The site on this target, a cupin from Bacteroidota, posed a problem of mixed chemistry. Its strands and loops set hydrophobic side chains among acidic and basic ones, so an antibody Fv had to cover nonpolar surface without stranding the nearby charges. All structures and binding outcomes described here came from computational prediction, and none was measured.

Target sequence: MNIEDHLKFKEGKPAVLTVRKTDQLTLLAIGLMKDQVLKKHKTAVPATLIVVKGAILFGLGGEKIPLTAHDVFQIPVNEIHHVKGMDSKNIFILLKENNTN

Starting Fv: VH: QVQLQQPGAELVKPGASVKLSCKASGYRFLIYYIHWVKQRPGRGLEWIGRIFPDDGETKYNEKFKSKATLTVDKPSSTAYMQLSSLTSEDSAVYYCARATYYANKGTGYWGQGTTVTVSS VL: QAVVTQESALTTSPGETVTLTCRSSTGSDELPRFANWVQEKPDHLFTGLIGGTTKRLPGVPARFSGSLIGNKAALTITGAQTEDEAIYFCALFYNLQWVFGGGTKLTVL

Backbone model:
Amino acid sequence: MNIEDHLKFKEGKPAVLTVRKTDQLTLLAIGLMKDQVLKKHKTAVPATLIVVKGAILFGLGGEKIPLTAHDVFQIPVNEIHHVKGMDSKNIFILLKENNTN
Amino acid sequence: QVQLQQPGAELVKPGASVKLSCKASGYRFLIYYIHWVKQRPGRGLEWIGRIFPDDGETKYNEKFKSKATLTVDKPSSTAYMQLSSLTSEDSAVYYCARATYYANKGTGYWGQGTTVTVSS
Amino acid sequence: QAVVTQESALTTSPGETVTLTCRSSTGSDELPRFANWVQEKPDHLFTGLIGGTTKRLPGVPARFSGSLIGNKAALTITGAQTEDEAIYFCALFYNLQWVFGGGTKLTVL
Repeated sequence: MNIEDHLKFKEGKPAVLTVRKTDQLTLLAIGLMKDQVLKKHKTAVPATLIVVKGAILFGLGGEKIPLTAHDVFQIPVNEIHHVKGMDSKNIFILLKENNTN
Repeated sequence: QVQLQQPGAELVKPGASVKLSCKASGYRFLIYYIHWVKQRPGRGLEWIGRIFPDDGETKYNEKFKSKATLTVDKPSSTAYMQLSSLTSEDSAVYYCARATYYANKGTGYWGQGTTVTVSS
Repeated sequence: QAVVTQESALTTSPGETVTLTCRSSTGSDELPRFANWVQEKPDHLFTGLIGGTTKRLPGVPARFSGSLIGNKAALTITGAQTEDEAIYFCALFYNLQWVFGGGTKLTVL
């Protein structure tokens, strides 16, 4: 599977691809065009963000955190955040660790 | 490779204004905060404010809200700070610094500073 | 009006471990990772060392580390070297603003 080939970039909504989902983890690929925003619900589990292509701004607590290709970011549990695409095409991975305890 | 180039000195008269430049290179200018810091001998460092180049959003230290104005010129990748109504209290070295990572809380890359001298 | 307090001066020797501290007078509720440490060498040569209280910035030698000790941010130099002689400023992030301490002059002799 090539993630970029399976992401369908379009105006209006971010591209979302479920790469893998098990009882222990959820692995998503997210595609954003320039200025597209991923509005986030609460995340109750630890999540890791990995930028594959382009650049994004991770909005957290009134701060804008630049993340570019190959950057890894740990998303704080239960904190409201959003993501904005900065290049024409931007791709990042979300790895969510499901609690089994 | 990240570089912030500032002029070495500015000599200005009381009551005038000065516009200090900070030319950025070696990185994506638009997506990192630029901070400005004042240093006077024996007085340490004072944070003046920050600007986000992509959208021009600023935050200022309350002490400097009426003194400093932060702007950017996107095509030249240059940040500016204008100081107005200059007095001897404004004689200092002024630095620009780029944020490094983690909510723009680290200032890892500093310009060499511009020495502003306010004298008659 | 937050005031950030640092030791005015410390002396160490090459190979020794030294810890510089930084605290707020206001009893800030900010998270530990909001402290920054910056090194000043002659002639106005500033280098960022630590951001987010514990995160060593790119290119900073491993002997530098940041932590919390009680209600203070701390910069520890493990195995100090003669080139570490400098002034070290901390800055605390408070109400979307940075407040700098007065700086600690570190002498390595």

Numbering runs sequentially along each chain and follows no antibody scheme. At the start, VH I31, Y32, Y33, F52 and Y102 lay against target L57, K64, P66, F73 and M86. Salt bridges joined VH R28 to target D87, VH R50 to target E63, VH D54 to target K84, and VH D55 and E57 to target K64. Each candidate was built on and compared with the template, meaning the best design up to that point.

## Candidate 1: VH N104S

The VH N104S variant was predicted to bind about as strongly as the template, which stayed in place. In CDR-H3, asparagine had only grazed target E63, whereas the smaller serine settled against it. Meanwhile VH I31 lost target M86 and VH Y102 lost target F73, so the changes may have cancelled out.

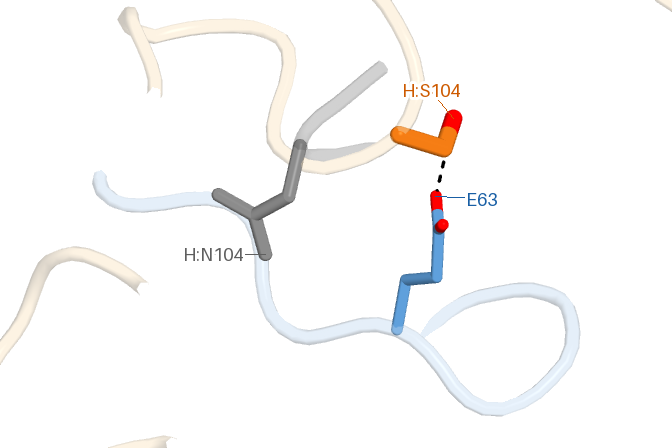
VH N104S near target E63, with the old binder laid onto the new pose; old side chains are gray, new ones orange and target residues blue. Dashes in these pictures mark polar contacts in a single prediction; the description keeps to bonds found in a majority of the models.

## Candidate 2: VH E57T, VH A103V and VL F93K

This triple mutant was predicted to grip the target about as tightly as the template and was not kept. In CDR-H2, VH T57 offered target K64 a hydrogen bond in place of a salt bridge. VH V103 lost alanine's faint touch on target E63, while VL K93 in CDR-L3 formed a salt bridge to that glutamate. One ion pair may have offset the other.

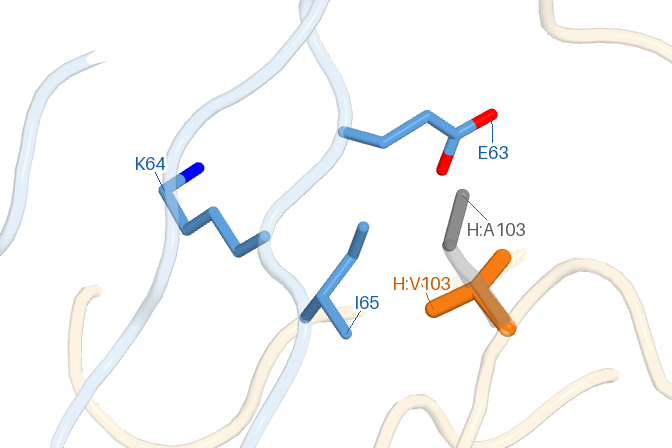
VH A103V with target E63, K64 and I65.

## Candidate 3: VH T100V

The VH T100V variant's affinity was estimated to be higher than the template's, and it became the new template. Neither side chain at this CDR-H3 position held a steady contact with the target, and VH I31 lost its packing on target M86, so the contacts did not explain the gain. Replacing a hydroxyl with a methyl group might have steadied the loop.

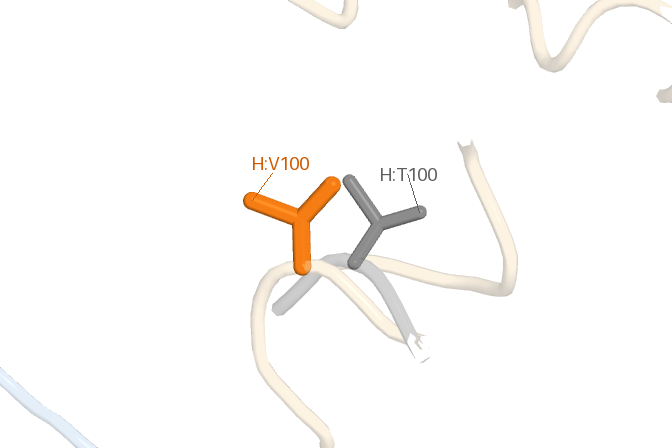
VH T100V, with no target residue close enough to be drawn.

## Candidate 4: VL F93K

Next to the template, the VL F93K variant was modelled as binding about equally well, and it was set aside. Phenylalanine had made no lasting contact. Lysine lay along target E63 and paired with its charge, and VH R50 gained a hydrogen bond to the backbone of target G62. The new ion pair may only have repaid the cost of stripping water from the charges.

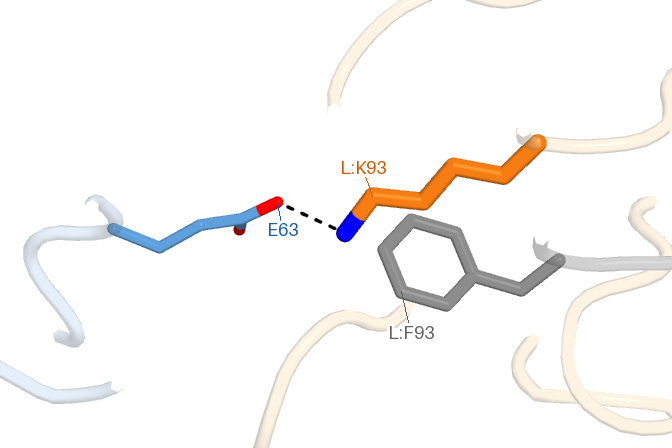
VL F93K beside target E63.

## Candidate 5: VH Y32F

The computed binding call for VH Y32F was a loss, so tyrosine stayed. Both rings rested on target P66 from CDR-H1, and VH I31 even regained target M86. The contacts left the drop unexplained, although the result suggested some role for the hydroxyl.

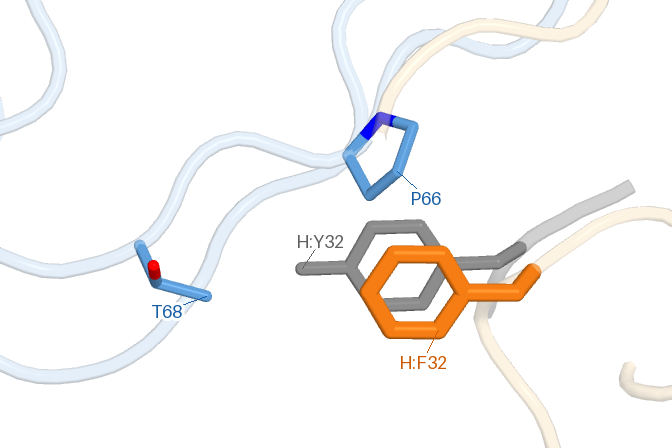
VH Y32F with target P66 and T68.

## Candidate 6: VH R28K, VH D54N and VL L96T

This variant was predicted to bind far less strongly and was dropped. In the template, VH R28 in CDR-H1 formed a salt bridge with target D87, VH D54 in CDR-H2 brushed target K84 and M86, and VL L96 in CDR-L3 brushed target G61 and E63. The mutant could not be placed reliably on the target, and no single mutation could be blamed.

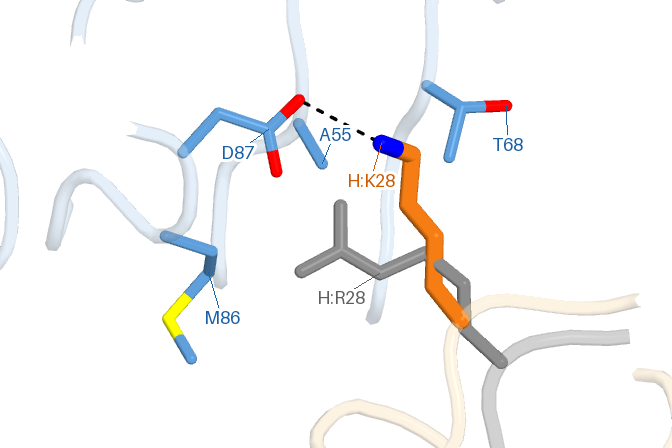
VH R28K with target A55, T68, M86 and D87.

## Candidate 7: VH F52V, VH D54Q and VH Y102V

This form of the binder was expected to grip the target far less tightly and was discarded. VH F52 in CDR-H2 had covered target L57 and K64, while VH D54 had lightly touched target K84 and M86, and VH Y102 target I65. The mutant's pose was uncertain. Shrinking both aromatics to valine may have removed useful surface, but the mutations were not separated.

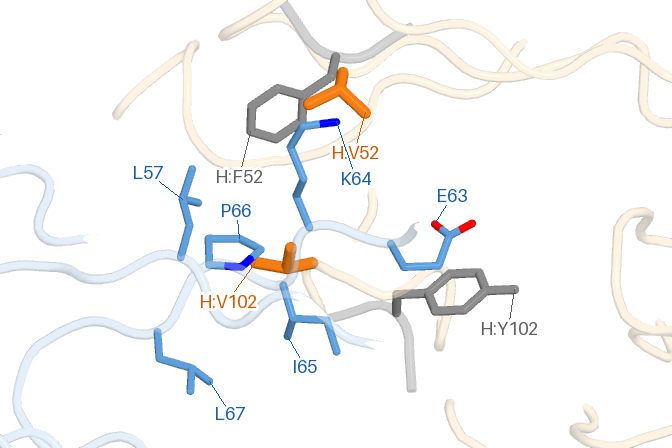
VH Y102V and F52V, laid onto the earlier design's pose, with target L57, E63, K64, I65, P66 and L67.

## Candidate 8: VH Y102H

The VH Y102H variant's estimated affinity was lower than that of the template, which was retained. Tyrosine had just reached target I65 from CDR-H3, whereas histidine made no steady contact. A smaller, more polar ring was plausibly a poorer neighbour for isoleucine.

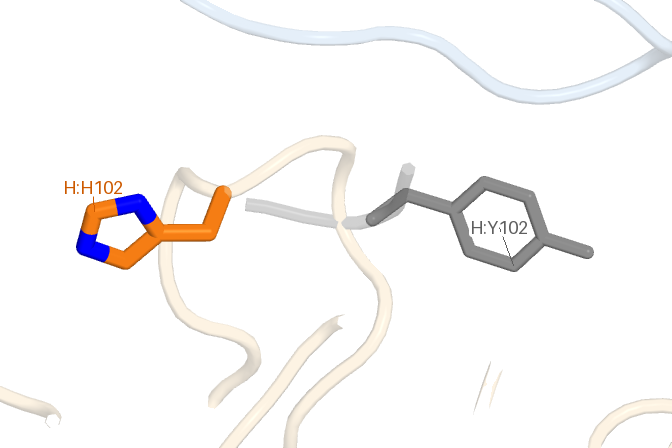
VH Y102H, with the old binder laid onto the new pose and no target residue close enough to be drawn.

## Candidate 9: VH Y33F

Next to the template, VH Y33F was predicted to bind far worse, and it was rejected. This CDR-H1 tyrosine had both leaned on target K64 and hydrogen-bonded to its backbone. Phenylalanine kept only the packing. The salt bridge from VH R50 to target E63 also disappeared, VH I31 traded target L57 for M86, and VH R28 picked up target A55. The hydroxyl appeared to hold the surrounding contacts in register.

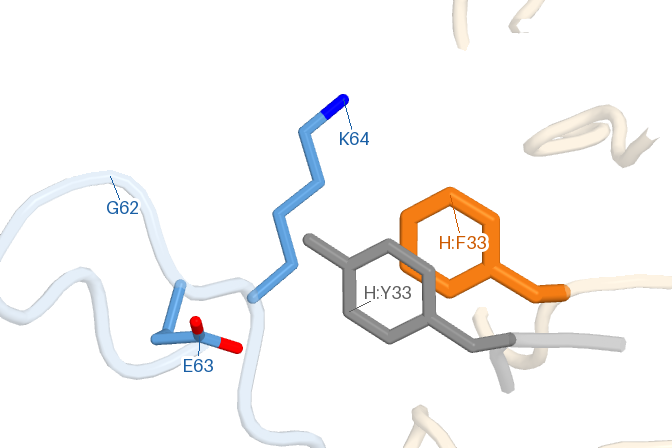
VH Y33F with target G62, E63 and K64.

## Candidate 10: VL L96I

The predicted binding call for VL L96I was a large loss, and leucine stayed. Its slight contact with target G61 and E63 vanished with isoleucine, although VH N104 gained a hydrogen bond to target E63. Such small changes hardly accounted for the drop. Branching nearer the backbone may have disturbed CDR-L3.

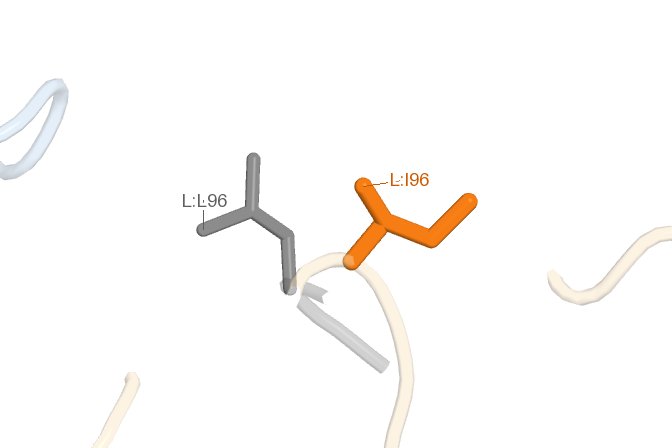
VL L96I, with the old binder laid onto the new pose and no target residue close enough to be drawn.

## Candidate 11: VH E57I

The VH E57I variant was expected to bind much less strongly and was not kept. Glutamate's salt bridge to target K64 gave way to a glancing contact, though VH I31 regained target M86. Threonine had been tolerated here alongside other mutations in candidate 2, where it hydrogen-bonded to the lysine. The position therefore seemed to need a polar partner for that amine.

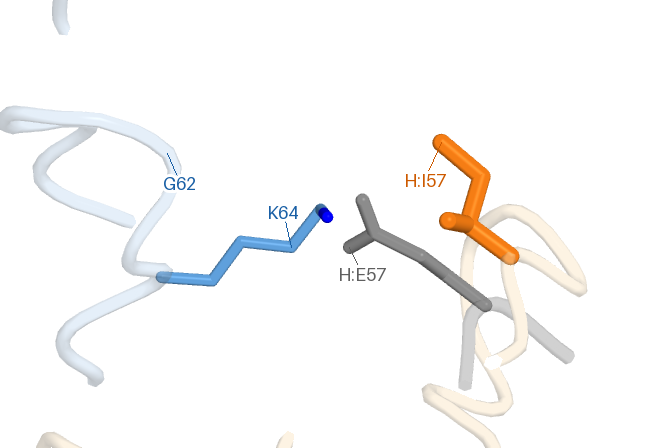
VH E57I with target G62 and K64.

## Candidate 12: VH Y33L

The VH Y33L form was modelled as gripping the target far less tightly and was dropped. Leucine kept neither the packing nor the backbone hydrogen bond at target K64. The pose shifted, bringing VH R28 against target A55 and D87 and VH I31 against target M86, while VH R50 again lost its salt bridge to target E63. As with phenylalanine, the missing hydroxyl was a likely cause.

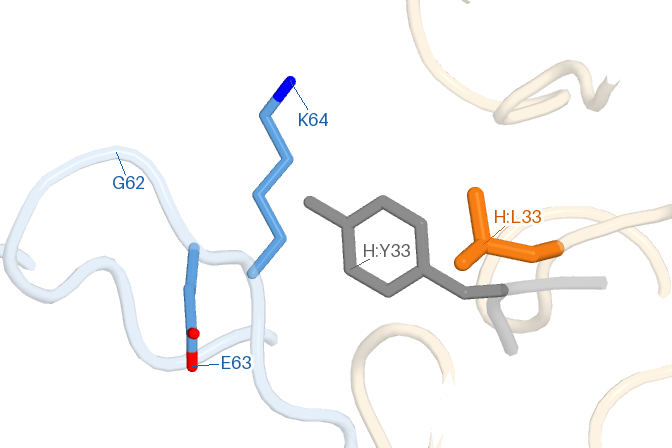
VH Y33L with target G62, E63 and K64.

## Candidate 13: VH F52W

The VH F52W variant's affinity was estimated to be far below the template's, and it was discarded. Phenylalanine had sat against target L57 and K64, but tryptophan gave no dependable pose. Its larger, rigid ring system may not have fitted there.

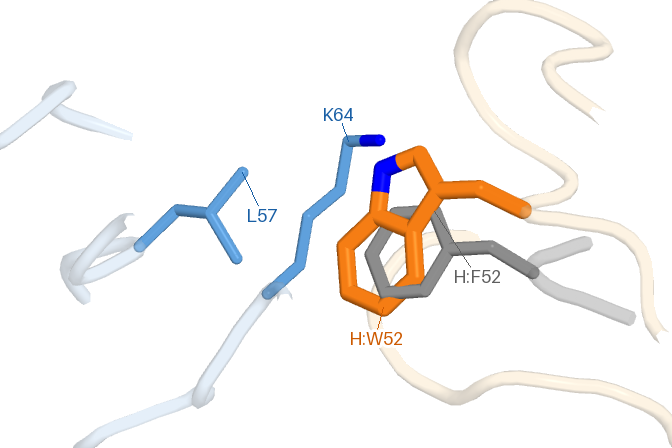
VH F52W with target L57 and K64.

## Candidate 14: VH Y33E, VH F52D and VH Y101W

Next to the template, this variant was computed to bind far worse and was rejected. Acids replaced both VH rings that had flanked target K64, and tryptophan replaced a CDR-H3 tyrosine that skimmed target I65. No reliable pose emerged. Added negative charge apparently could not replace the lost packing and backbone hydrogen bond, though the tryptophan may also have contributed.

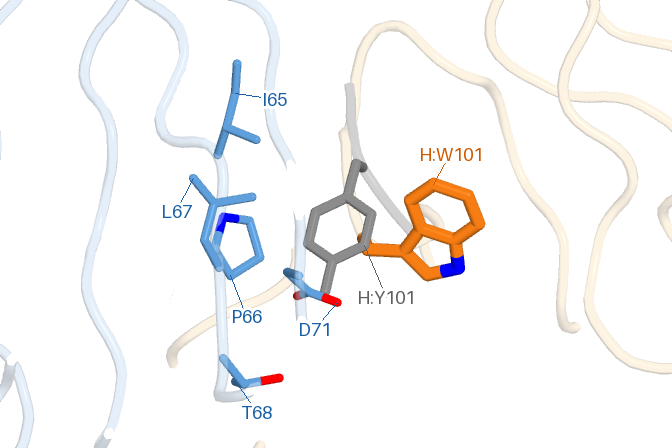
VH Y101W, laid onto the earlier design's pose, with target I65, P66, L67, T68 and D71.

## Candidate 15: VH Y101R

The modelled binding call for VH Y101R was a loss, leaving the template unchanged. Arginine exchanged tyrosine's light contact with target I65 for a salt bridge to target D71, and VH I31 and D54 both settled onto target M86. Despite these additions, a ring seemed to suit the position better, perhaps because it lay beside nonpolar surface.

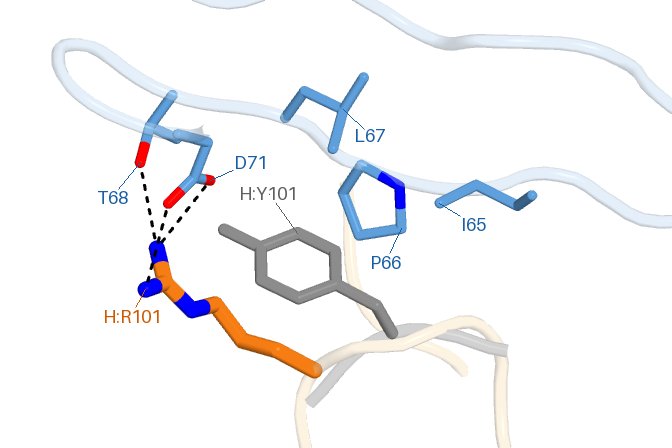
VH Y101R with target I65, P66, L67, T68 and D71.

## Candidate 16: VH F52M

The VH F52M variant was predicted to bind more strongly, and it became the template. Methionine kept phenylalanine's packing on target L57 and K64. VH R28 gained target A55 and VH I31 gained target M86, although VH D54 came close to the like charge of target D35. A slim, flexible hydrophobe may have let the loops seat better, consistent with the poor showing of tryptophan.

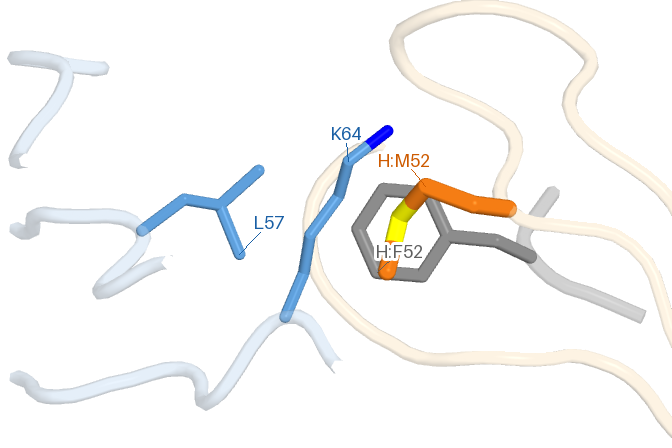
VH F52M with target L57 and K64.

## Candidate 17: VH I31L, VH N104Q and VL F93K

This form was predicted to grip the target more tightly, and all three mutations were kept. In CDR-H1, VH L31 held target L57 and M86 but released target P66. VH Q104, like asparagine, only grazed target E63, while VL K93 turned a faint contact with it into a salt bridge. VH R28 lost target A55, and VH M52 lost target L57. VL F93K alone had been about neutral on an earlier template, so the gain could only be credited to the combination.

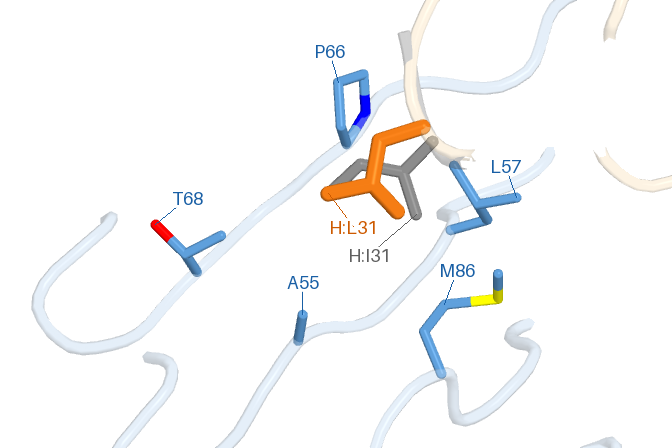
VH I31L with target A55, L57, P66, T68 and M86.

## What the predictions favored

Candidate 17 was the best design overall, carrying VH I31L, F52M, T100V and N104Q with VL F93K. It was predicted to bind far better than the starting Fv, with a confidently modelled interface.

Final Fv: VH: QVQLQQPGAELVKPGASVKLSCKASGYRFLLYYIHWVKQRPGRGLEWIGRIMPDDGETKYNEKFKSKATLTVDKPSSTAYMQLSSLTSEDSAVYYCARAVYYAQKGTGYWGQGTTVTVSS VL: QAVVTQESALTTSPGETVTLTCRSSTGSDELPRFANWVQEKPDHLFTGLIGGTTKRLPGVPARFSGSLIGNKAALTITGAQTEDEAIYFCALKYNLQWVFGGGTKLTVL

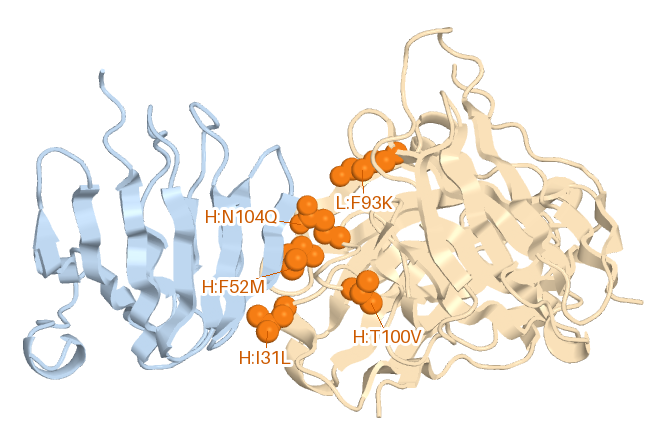
The final complex, with the target pale blue, the binder pale orange and side chains that differ from the start as orange spheres.

The predictions favored an interface centred on target K64, with tyrosine at VH 33 bonding to its backbone, methionine at VH 52 against its side chain, and acids at VH 55 and 57 meeting its charge. Around it, target E63 paired with VH R50 and VL K93, target D87 with VH R28, and target K84 with VH D54, which remained near target D35.

Nonpolar cover came from VH L31 on target L57 and M86, VH Y32 on target P66, VH Y101 on target I65 and P66, and VL L96 on target G62 and E63. Valine was preferred to threonine at VH 100, away from direct contact.

The predictions disfavored replacing the tyrosines at VH 32, 33, 101 and 102, above all VH 33, and weighed heavily against tryptophan at VH 52 and isoleucine at VH 57 or VL 96. An extra salt bridge was not enough by itself to improve predicted binding.